The target is the bacillithiol system redox-active protein YtxJ, from Bacillales: MGGKRVKKIAEQKQLFDAIEENGEILLFKNSTTCPISSNAFDEFKAFATEHPEVPVYYLNVQEARPLSEYVATYWDVKHESPQALLLTASEAKWHTSHSDITEQTLEKTIL

Our starting antibody Fv, with its heavy chain (HC) and light chain (LC) each numbered sequentially: VH: EVQLVQSGAEVKKPGASVKVSCKASGDPLFFGRIHWVRQAPGQGLEWIGGINRSNGSAKYRQKFQGRVTMTADTSTSTVYMELSSLRSEDTAVYYCAYFGYFHQKKFSSTDRNVWGQGTLVTVSS VL: DVQVTQSPSSLSASVGDRVTITCRSSQSLLNYGPATVLSWYLHKPGKAPQLLIYEVSNRASGVPDRFSGSGSGTDFTLTISSLQPEDFATYYCMQKFGTLYTFGQGTKVEIK

Computed backbone of the complex, before any changes:
Amino acid sequence: MGGKRVKKIAEQKQLFDAIEENGEILLFKNSTTCPISSNAFDEFKAFATEHPEVPVYYLNVQEARPLSEYVATYWDVKHESPQALLLTASEAKWHTSHSDITEQTLEKTIL
Amino acid sequence: EVQLVQSGAEVKKPGASVKVSCKASGDPLFFGRIHWVRQAPGQGLEWIGGINRSNGSAKYRQKFQGRVTMTADTSTSTVYMELSSLRSEDTAVYYCAYFGYFHQKKFSSTDRNVWGQGTLVTVSS
Amino acid sequence: DVQVTQSPSSLSASVGDRVTITCRSSQSLLNYGPATVLSWYLHKPGKAPQLLIYEVSNRASGVPDRFSGSGSGTDFTLTISSLQPEDFATYYCMQKFGTLYTFGQGTKVEIK
Repeated sequence: MGGKRVKKIAEQKQLFDAIEENGEILLFKNSTTCPISSNAFDEFKAFATEHPEVPVYYLNVQEARPLSEYVATYWDVKHESPQALLLTASEAKWHTSHSDITEQTLEKTIL
Repeated sequence: EVQLVQSGAEVKKPGASVKVSCKASGDPLFFGRIHWVRQAPGQGLEWIGGINRSNGSAKYRQKFQGRVTMTADTSTSTVYMELSSLRSEDTAVYYCAYFGYFHQKKFSSTDRNVWGQGTLVTVSS
Repeated sequence: DVQVTQSPSSLSASVGDRVTITCRSSQSLLNYGPATVLSWYLHKPGKAPQLLIYEVSNRASGVPDRFSGSGSGTDFTLTISSLQPEDFATYYCMQKFGTLYTFGQGTKVEIK
């Protein structure tokens, strides 16, 4: 049950459905082989647990390279992993990467 | 709250350049795009381009490609739009803006539809 | 570049009238991205533009419910159900296609 608060996506339709349902979402790009990404993902999951009203999603870059590339192209934000993005249908309202992804940073920025 | 404050009015001769600044205040580490829009007398709003503050990447309307340059200075939270080879039809009020919007559900505290006050640029012989 | 045409260019109406403004895109916005990014703005002389409607039909915060938006594909409509004296302004649609934005040429609404 630990994963139900942070929903995994891998395909463009899942991303579009998420944004259509929620208007805006918080998306995390995870690298499954990087310790920095693992630490950032722990911070992201802690944030999601504390703020269940926030629609949170993640993708694993190694499993979803076309989706990861689409995100960078459509929102015109250079790909990073780990990366957190606050997305609407039109623009990325905010993004950050690597060690700047902390529960505190997410709370300060999002809430 | 986020505010965009622009530099003052400019008067320029044809062939010159103008550089308009737009400072974001109340926005501690915004990485979103700032857009530039102008309105010439008796005309509608015209999108010029936008710049991603985090990496300086800019996109321009084709009509302005080659004459416009947008840059960002993250240390001062300021973006610039420079328009060169000015002509009389470039006389306009120039706005900087964030084009975001507030989602109906209130999980985000950041309102992103914010416009600067406008900068009048007059190009006269 | 994608072009956007508004109709009419101007109109005169009385307080209480229903006003309809249309916006037509040269390319379909259907299925381009996660949602159709088509916005409506109100612009008064000496003031910055004000967002009224985003993503075709959603009212921005603080916008009265007399403003509504509709449409899909290439054809979009802003409706003012009962025109008020403060609604004298020029109205613009704006669309996003890829990383580029385009405004319609505007519709000036005059109140008698």

Every structure and every effect on binding here is a model's prediction, presumably a reasonable guess, and nothing has been measured.

## Round 1: HC F30T/N55E

We begin with HC F30T/N55E, and predicted binding is much stronger. In CDR-H2, HC N55 only grazes target K78, whereas the longer glutamate hydrogen-bonds to its backbone and lies against target V77, K78 and H95. In CDR-H1, HC F30 has no lasting contact, and threonine just brushes target K93. The mutations arrive together, so we cannot divide the credit. Both enter the working design.

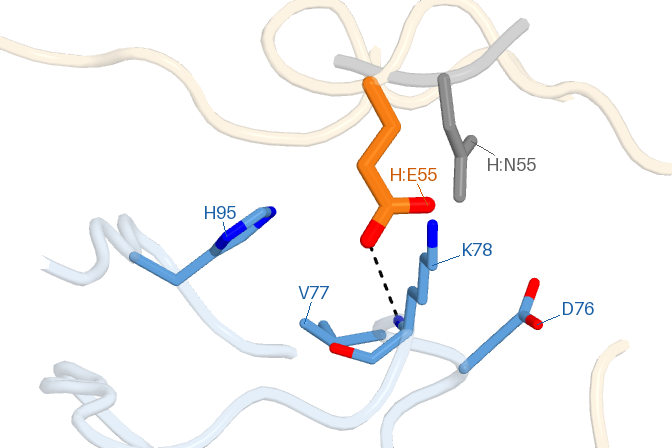
HC N55E beside target D76, V77, K78 and H95, with the old side chain gray, the new one orange and the target's residues blue. In every panel, a dashed line is a polar contact in that particular model; a bond that most other predictions lack is treated as absent in the text.

## Round 2: LC G33V

With LC G33V, predicted affinity falls sharply. This CDR-L1 glycine lightly touches target F16, Y70 and Y74. With valine, the model cannot place the antibody reliably, so we can only suspect that the loop needs glycine's small size or backbone freedom. Glycine stays.

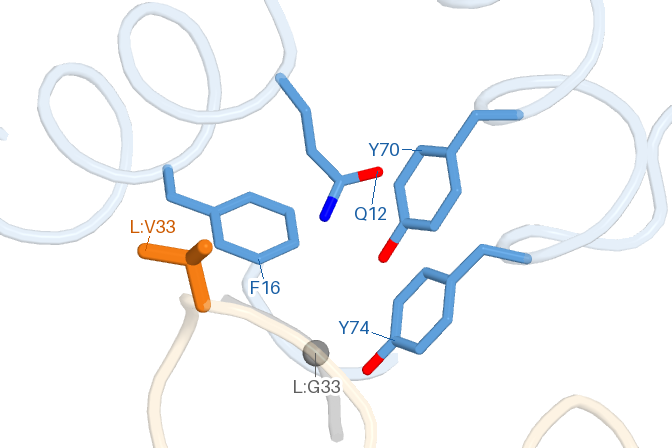
LC G33V laid onto the earlier pose, near target Q12, F16, Y70 and Y74.

## Round 3: HC F31S

HC F31S is expected to give a stronger binder. The phenylalanine rests on target W94; serine instead meets target H95 and hydrogen-bonds to its backbone. Meanwhile, HC L29 settles against target L86, K93 and W94, so removing the ring may let CDR-H1 seat better. We carry serine forward.

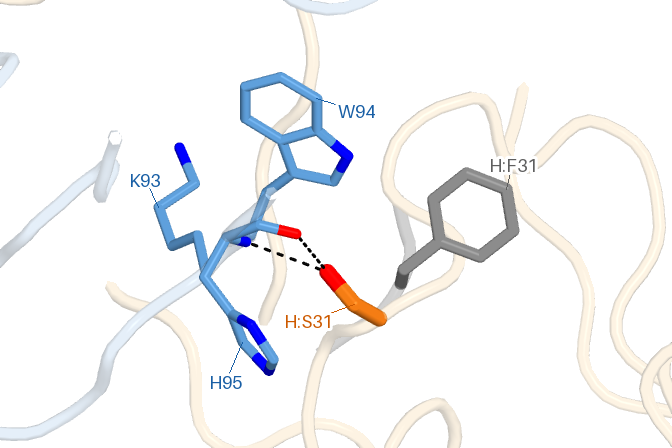
HC F31S beside target K93, W94 and H95.

## Round 4: LC A35G

Next comes LC A35G, in CDR-L1, and predicted binding is weaker. Both residues merely skim target A89, so the local contacts don't explain it. Glycine may loosen the loop, and some distant contacts do change, with HC L29 leaving target L86. We keep alanine.

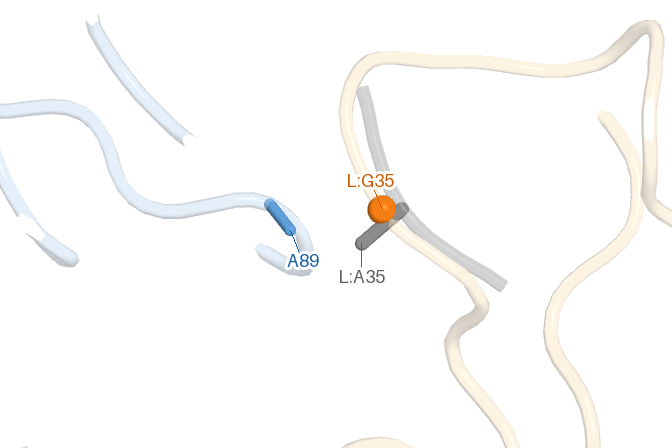
LC A35G next to target A89.

## Round 5: HC R33A

Predicted affinity falls a long way with HC R33A. This CDR-H1 arginine holds target D76 through a salt bridge and a hydrogen bond to its backbone; alanine makes no lasting contact. HC H35, N52 and K59 also lose their bonds to target E91, H95 and D76, respectively. The arginine appears to support a whole polar network, and it stays.

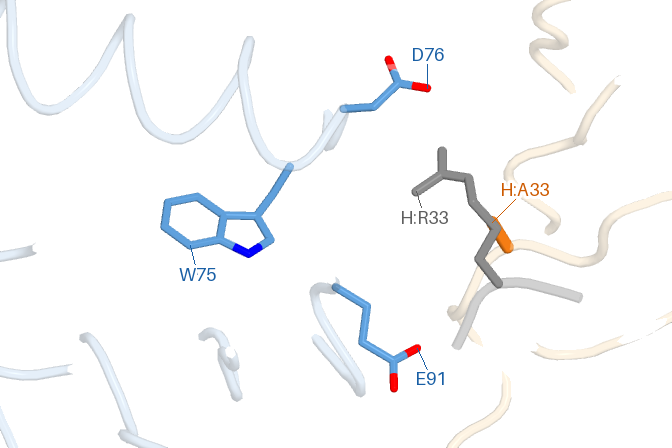
HC R33A with target W75, D76 and E91.

## Round 6: HC S31N/E55D

The pair HC S31N/E55D is expected to make a weaker binder. HC N31 keeps the hydrogen bond to the backbone of target H95 and leans on target W94. HC D55 loses the bond to the backbone of target K78 and hardly reaches that residue. Aspartate has glutamate's charge but is a carbon shorter, so reach may matter, though either mutation could be responsible. We take neither.

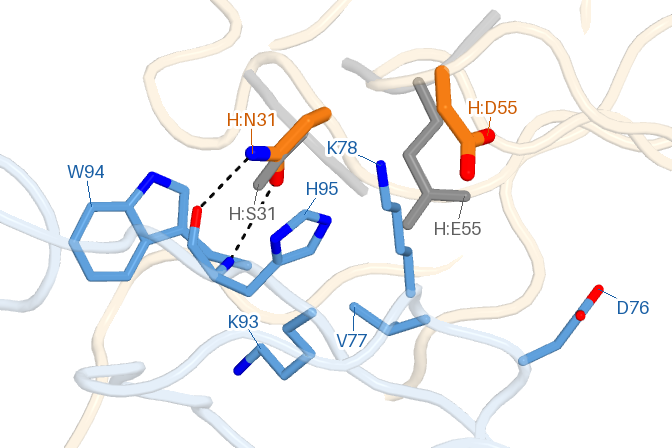
HC S31N/E55D among target D76, V77, K78, K93, W94 and H95.

## Round 7: LC P34A

With LC P34A, predicted binding is much weaker. This CDR-L1 proline nestles into a hydrophobic patch formed by target F16, I19, Y74, W75 and A89. The alanine variant has no trustworthy pose to inspect, but it plausibly gives up both nonpolar surface and loop rigidity. Proline remains.

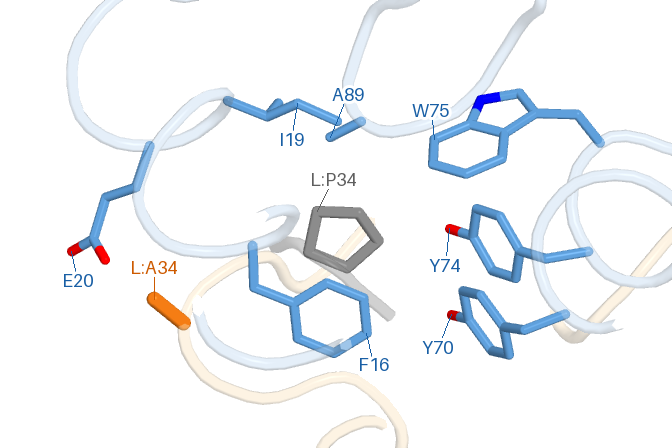
LC P34A laid onto the earlier pose, near target F16, I19, Y74, W75 and A89.

## Round 8: LC A35W

Next door, we try LC A35W, and predicted affinity falls. Where alanine only brushes target A89, tryptophan spreads over target F16, I19, Y74, W75 and A89. But LC P34 loses its hold on target I19 and Y74, which suggests that the two neighbors compete for one patch. The working design is unchanged.

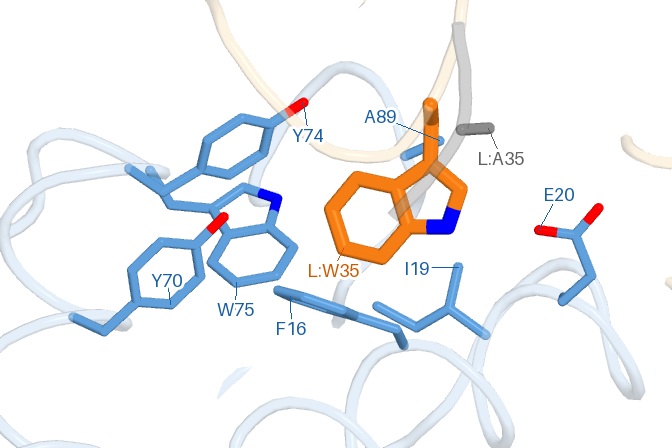
LC A35W against target F16, I19, Y74, W75 and A89.

## Round 9: LC P34W

LC P34W is expected to be a far weaker binder. Proline's fit against the hydrophobic patch gives way to a complex the model cannot settle on. Since alanine and tryptophan both fare badly, shape and backbone constraint may count for more than bulk. We hold on to proline.

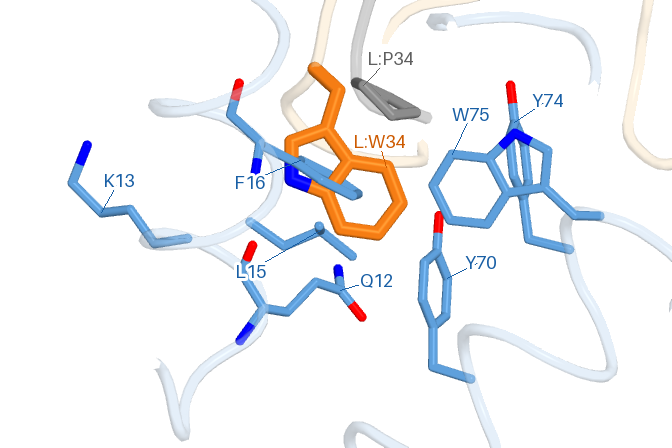
LC P34W laid onto the earlier pose, near target F16, Y70, Y74 and W75.

## Round 10: HC L29F/F107R

With HC L29F/F107R, predicted binding is about the same. HC F29 touches the same target residues as leucine. In CDR-H3, HC F107 covers target E24, I25, V54, P55, L86 and I110, and arginine exchanges that broad contact for a salt bridge to target E24. The trade may be even, or the two mutations may offset each other. Neither is adopted.

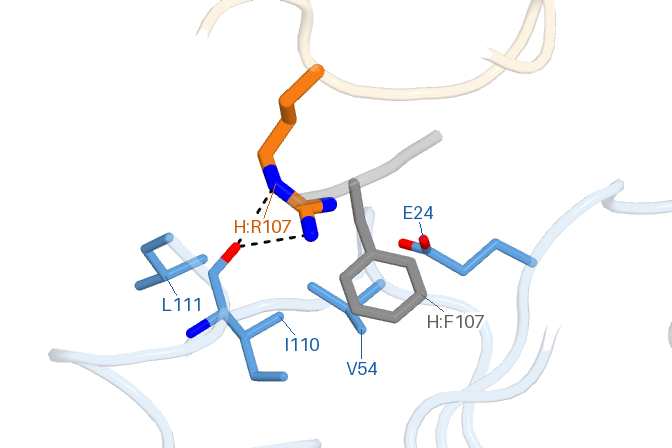
HC F107R near target E24, V54, I110 and L111, with the old binder laid onto the new pose.

## Round 11: HC F107R/LC P34E

Now we combine HC F107R/LC P34E, and predicted affinity falls steeply. The arginine again pairs with target E24 and also touches target P55. The glutamate stays against target F16 and Y74 and hydrogen-bonds to target Y70, but loses the rest of proline's patch, and the whole pose shifts. Given the earlier proline replacements, LC P34E is the likelier cause, though it isn't tested alone. We drop both.

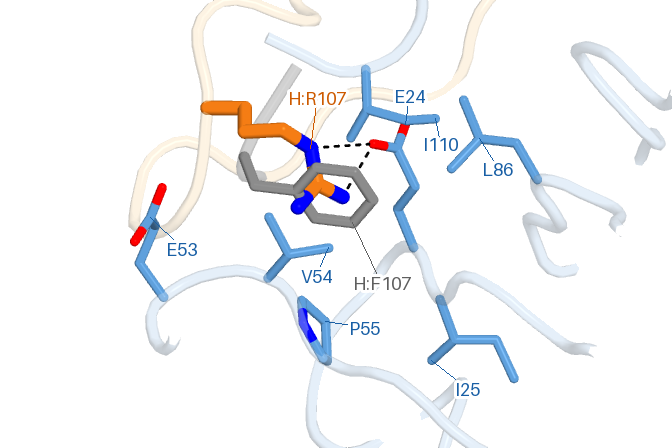
HC F107R with target E24, V54, P55, L86 and I110.

## Round 12: HC F102S

Predicted binding is stronger with HC F102S. This CDR-H3 phenylalanine has no steady partner, while serine hydrogen-bonds to target E24 and sits against target T88. The backbone of HC G100 also gains a bond to target T88, and HC S109 gains one to target E24. A small hydroxyl side chain seems to suit this polar stretch, and it joins the working design.

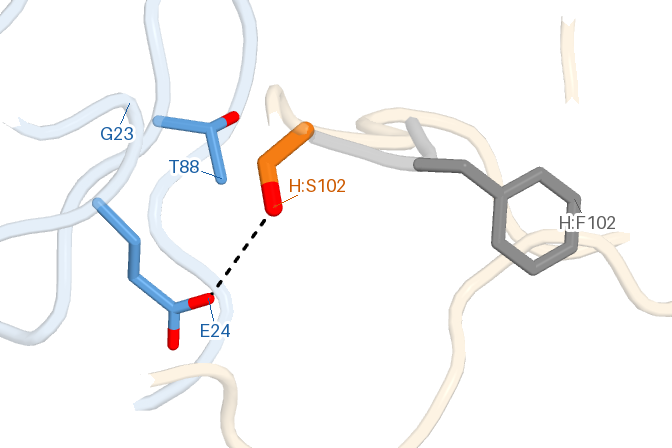
HC F102S near target G23, E24 and T88, with the old binder laid onto the new pose.

## Round 13: LC Y101F

In CDR-L3 we make LC Y101F, and predicted affinity falls. Tyrosine hydrogen-bonds to target E91; phenylalanine still touches it but has no hydroxyl to offer. That probably leaves the carboxylate short of a polar partner, so we keep tyrosine.

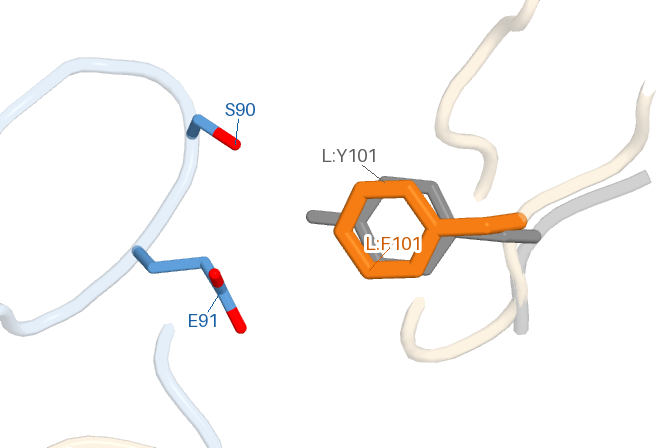
LC Y101F beside target S90 and E91.

## Round 14: LC K96N

In the same loop, LC K96N makes predicted binding much weaker. Lysine lies along target S90 and hydrogen-bonds to the backbone of target Y74. Asparagine loses that bond and scarcely meets target S90. Lost length is a likely reason, although the charge disappears too. Lysine stays.

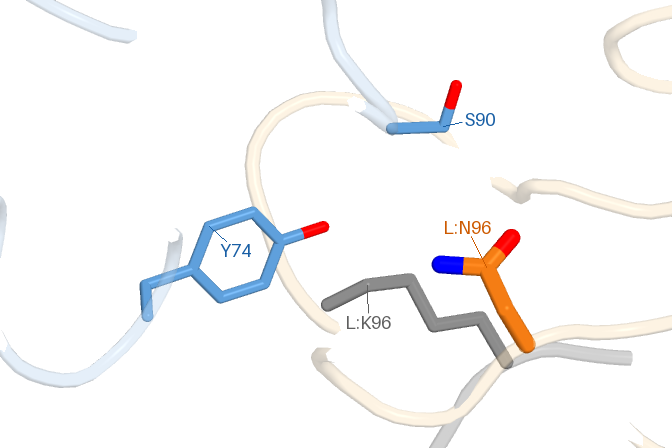
LC K96N with target Y74 and S90.

## Round 15: LC P34V

LC P34V is expected to give a much weaker binder. Valine is close to proline in size and still contacts target F16, I19, Y74 and W75, giving up only target A89, though several HC hydrogen bonds also vanish. Covering the patch is apparently insufficient; proline's ring may also set the loop's shape. We retain it.

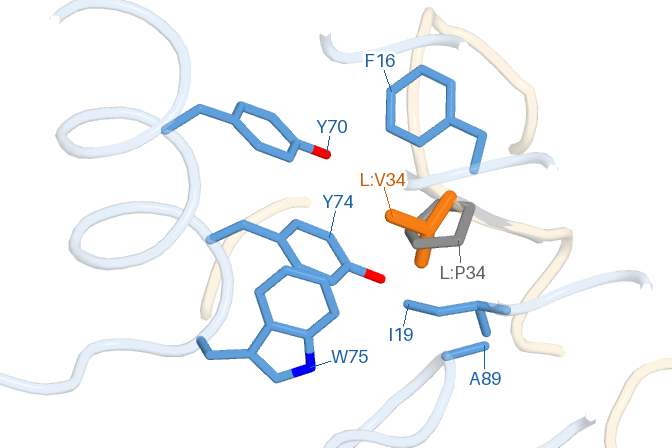
LC P34V among target F16, I19, Y74, W75 and A89.

## Round 16: HC P28T/LC A35F

With HC P28T/LC A35F, predicted binding is weaker. In CDR-H1, threonine keeps proline's contact with target T109 and adds a hydrogen bond to its backbone. LC F35 extends across the hydrophobic patch that alanine only borders, while LC P34 loses target I19. This pair alone cannot tell us which mutation costs more, and we keep neither.

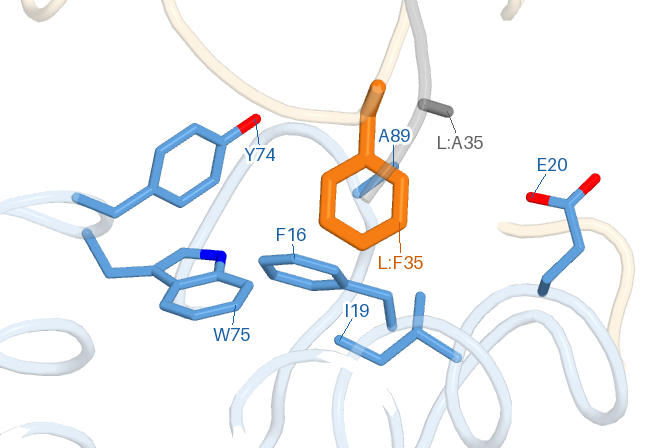
LC A35F against target F16, I19, Y74, W75 and A89.

## Round 17: LC A35F

Given LC A35F on its own, predicted affinity also falls, so the decline doesn't require HC P28T. Again the ring covers the patch, and again LC P34 loses target I19. As with tryptophan, crowding the proline is a plausible reason. Glycine also does worse here, perhaps through flexibility, so alanine stays.

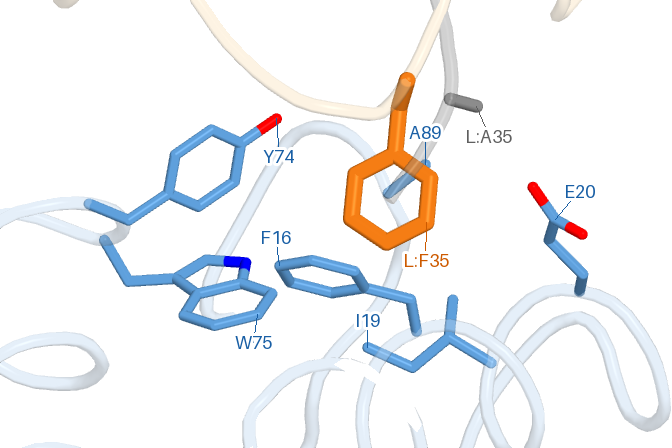
LC A35F as a single mutation, with target F16, I19, Y74, W75 and A89.

## What this target wants

Our best design carries HC F30T/F31S/N55E/F102S. Its interface is modelled with confidence, and its predicted binding is much stronger than that of the starting design.

Here is its sequence: VH: EVQLVQSGAEVKKPGASVKVSCKASGDPLTSGRIHWVRQAPGQGLEWIGGINRSEGSAKYRQKFQGRVTMTADTSTSTVYMELSSLRSEDTAVYYCAYFGYSHQKKFSSTDRNVWGQGTLVTVSS VL: DVQVTQSPSSLSASVGDRVTITCRSSQSLLNYGPATVLSWYLHKPGKAPQLLIYEVSNRASGVPDRFSGSGSGTDFTLTISSLQPEDFATYYCMQKFGTLYTFGQGTKVEIK

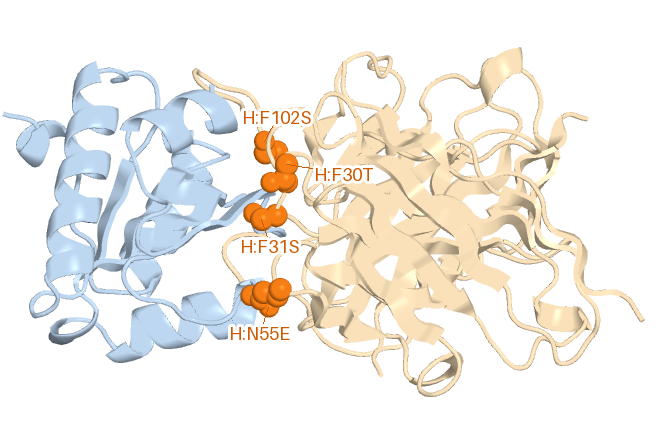
The whole final complex, with the target pale blue, the binder pale orange and the side chains that differ from the start as orange spheres.

So what do the predictions favor? At the hydrophobic patch around target F16, I19, Y74 and W75, they favor LC P34, flanked by the small LC G33 and A35. Across the polar surface, they favor side chains with the reach and chemistry to bond: HC R33 to target D76, LC Y101 to target E91, LC K96 to the backbone of target Y74, and probably HC E55 to the backbone of target K78. At HC 31 and 102, they prefer a small, hydrogen-bonding serine to phenylalanine. HC L29 and F107 supply nonpolar contact, though one joint replacement is tolerated.

And they argue against replacing LC P34, putting bulk beside it, trimming LC A35 to glycine, shortening the long charged side chains, or removing the hydroxyl that meets target E91.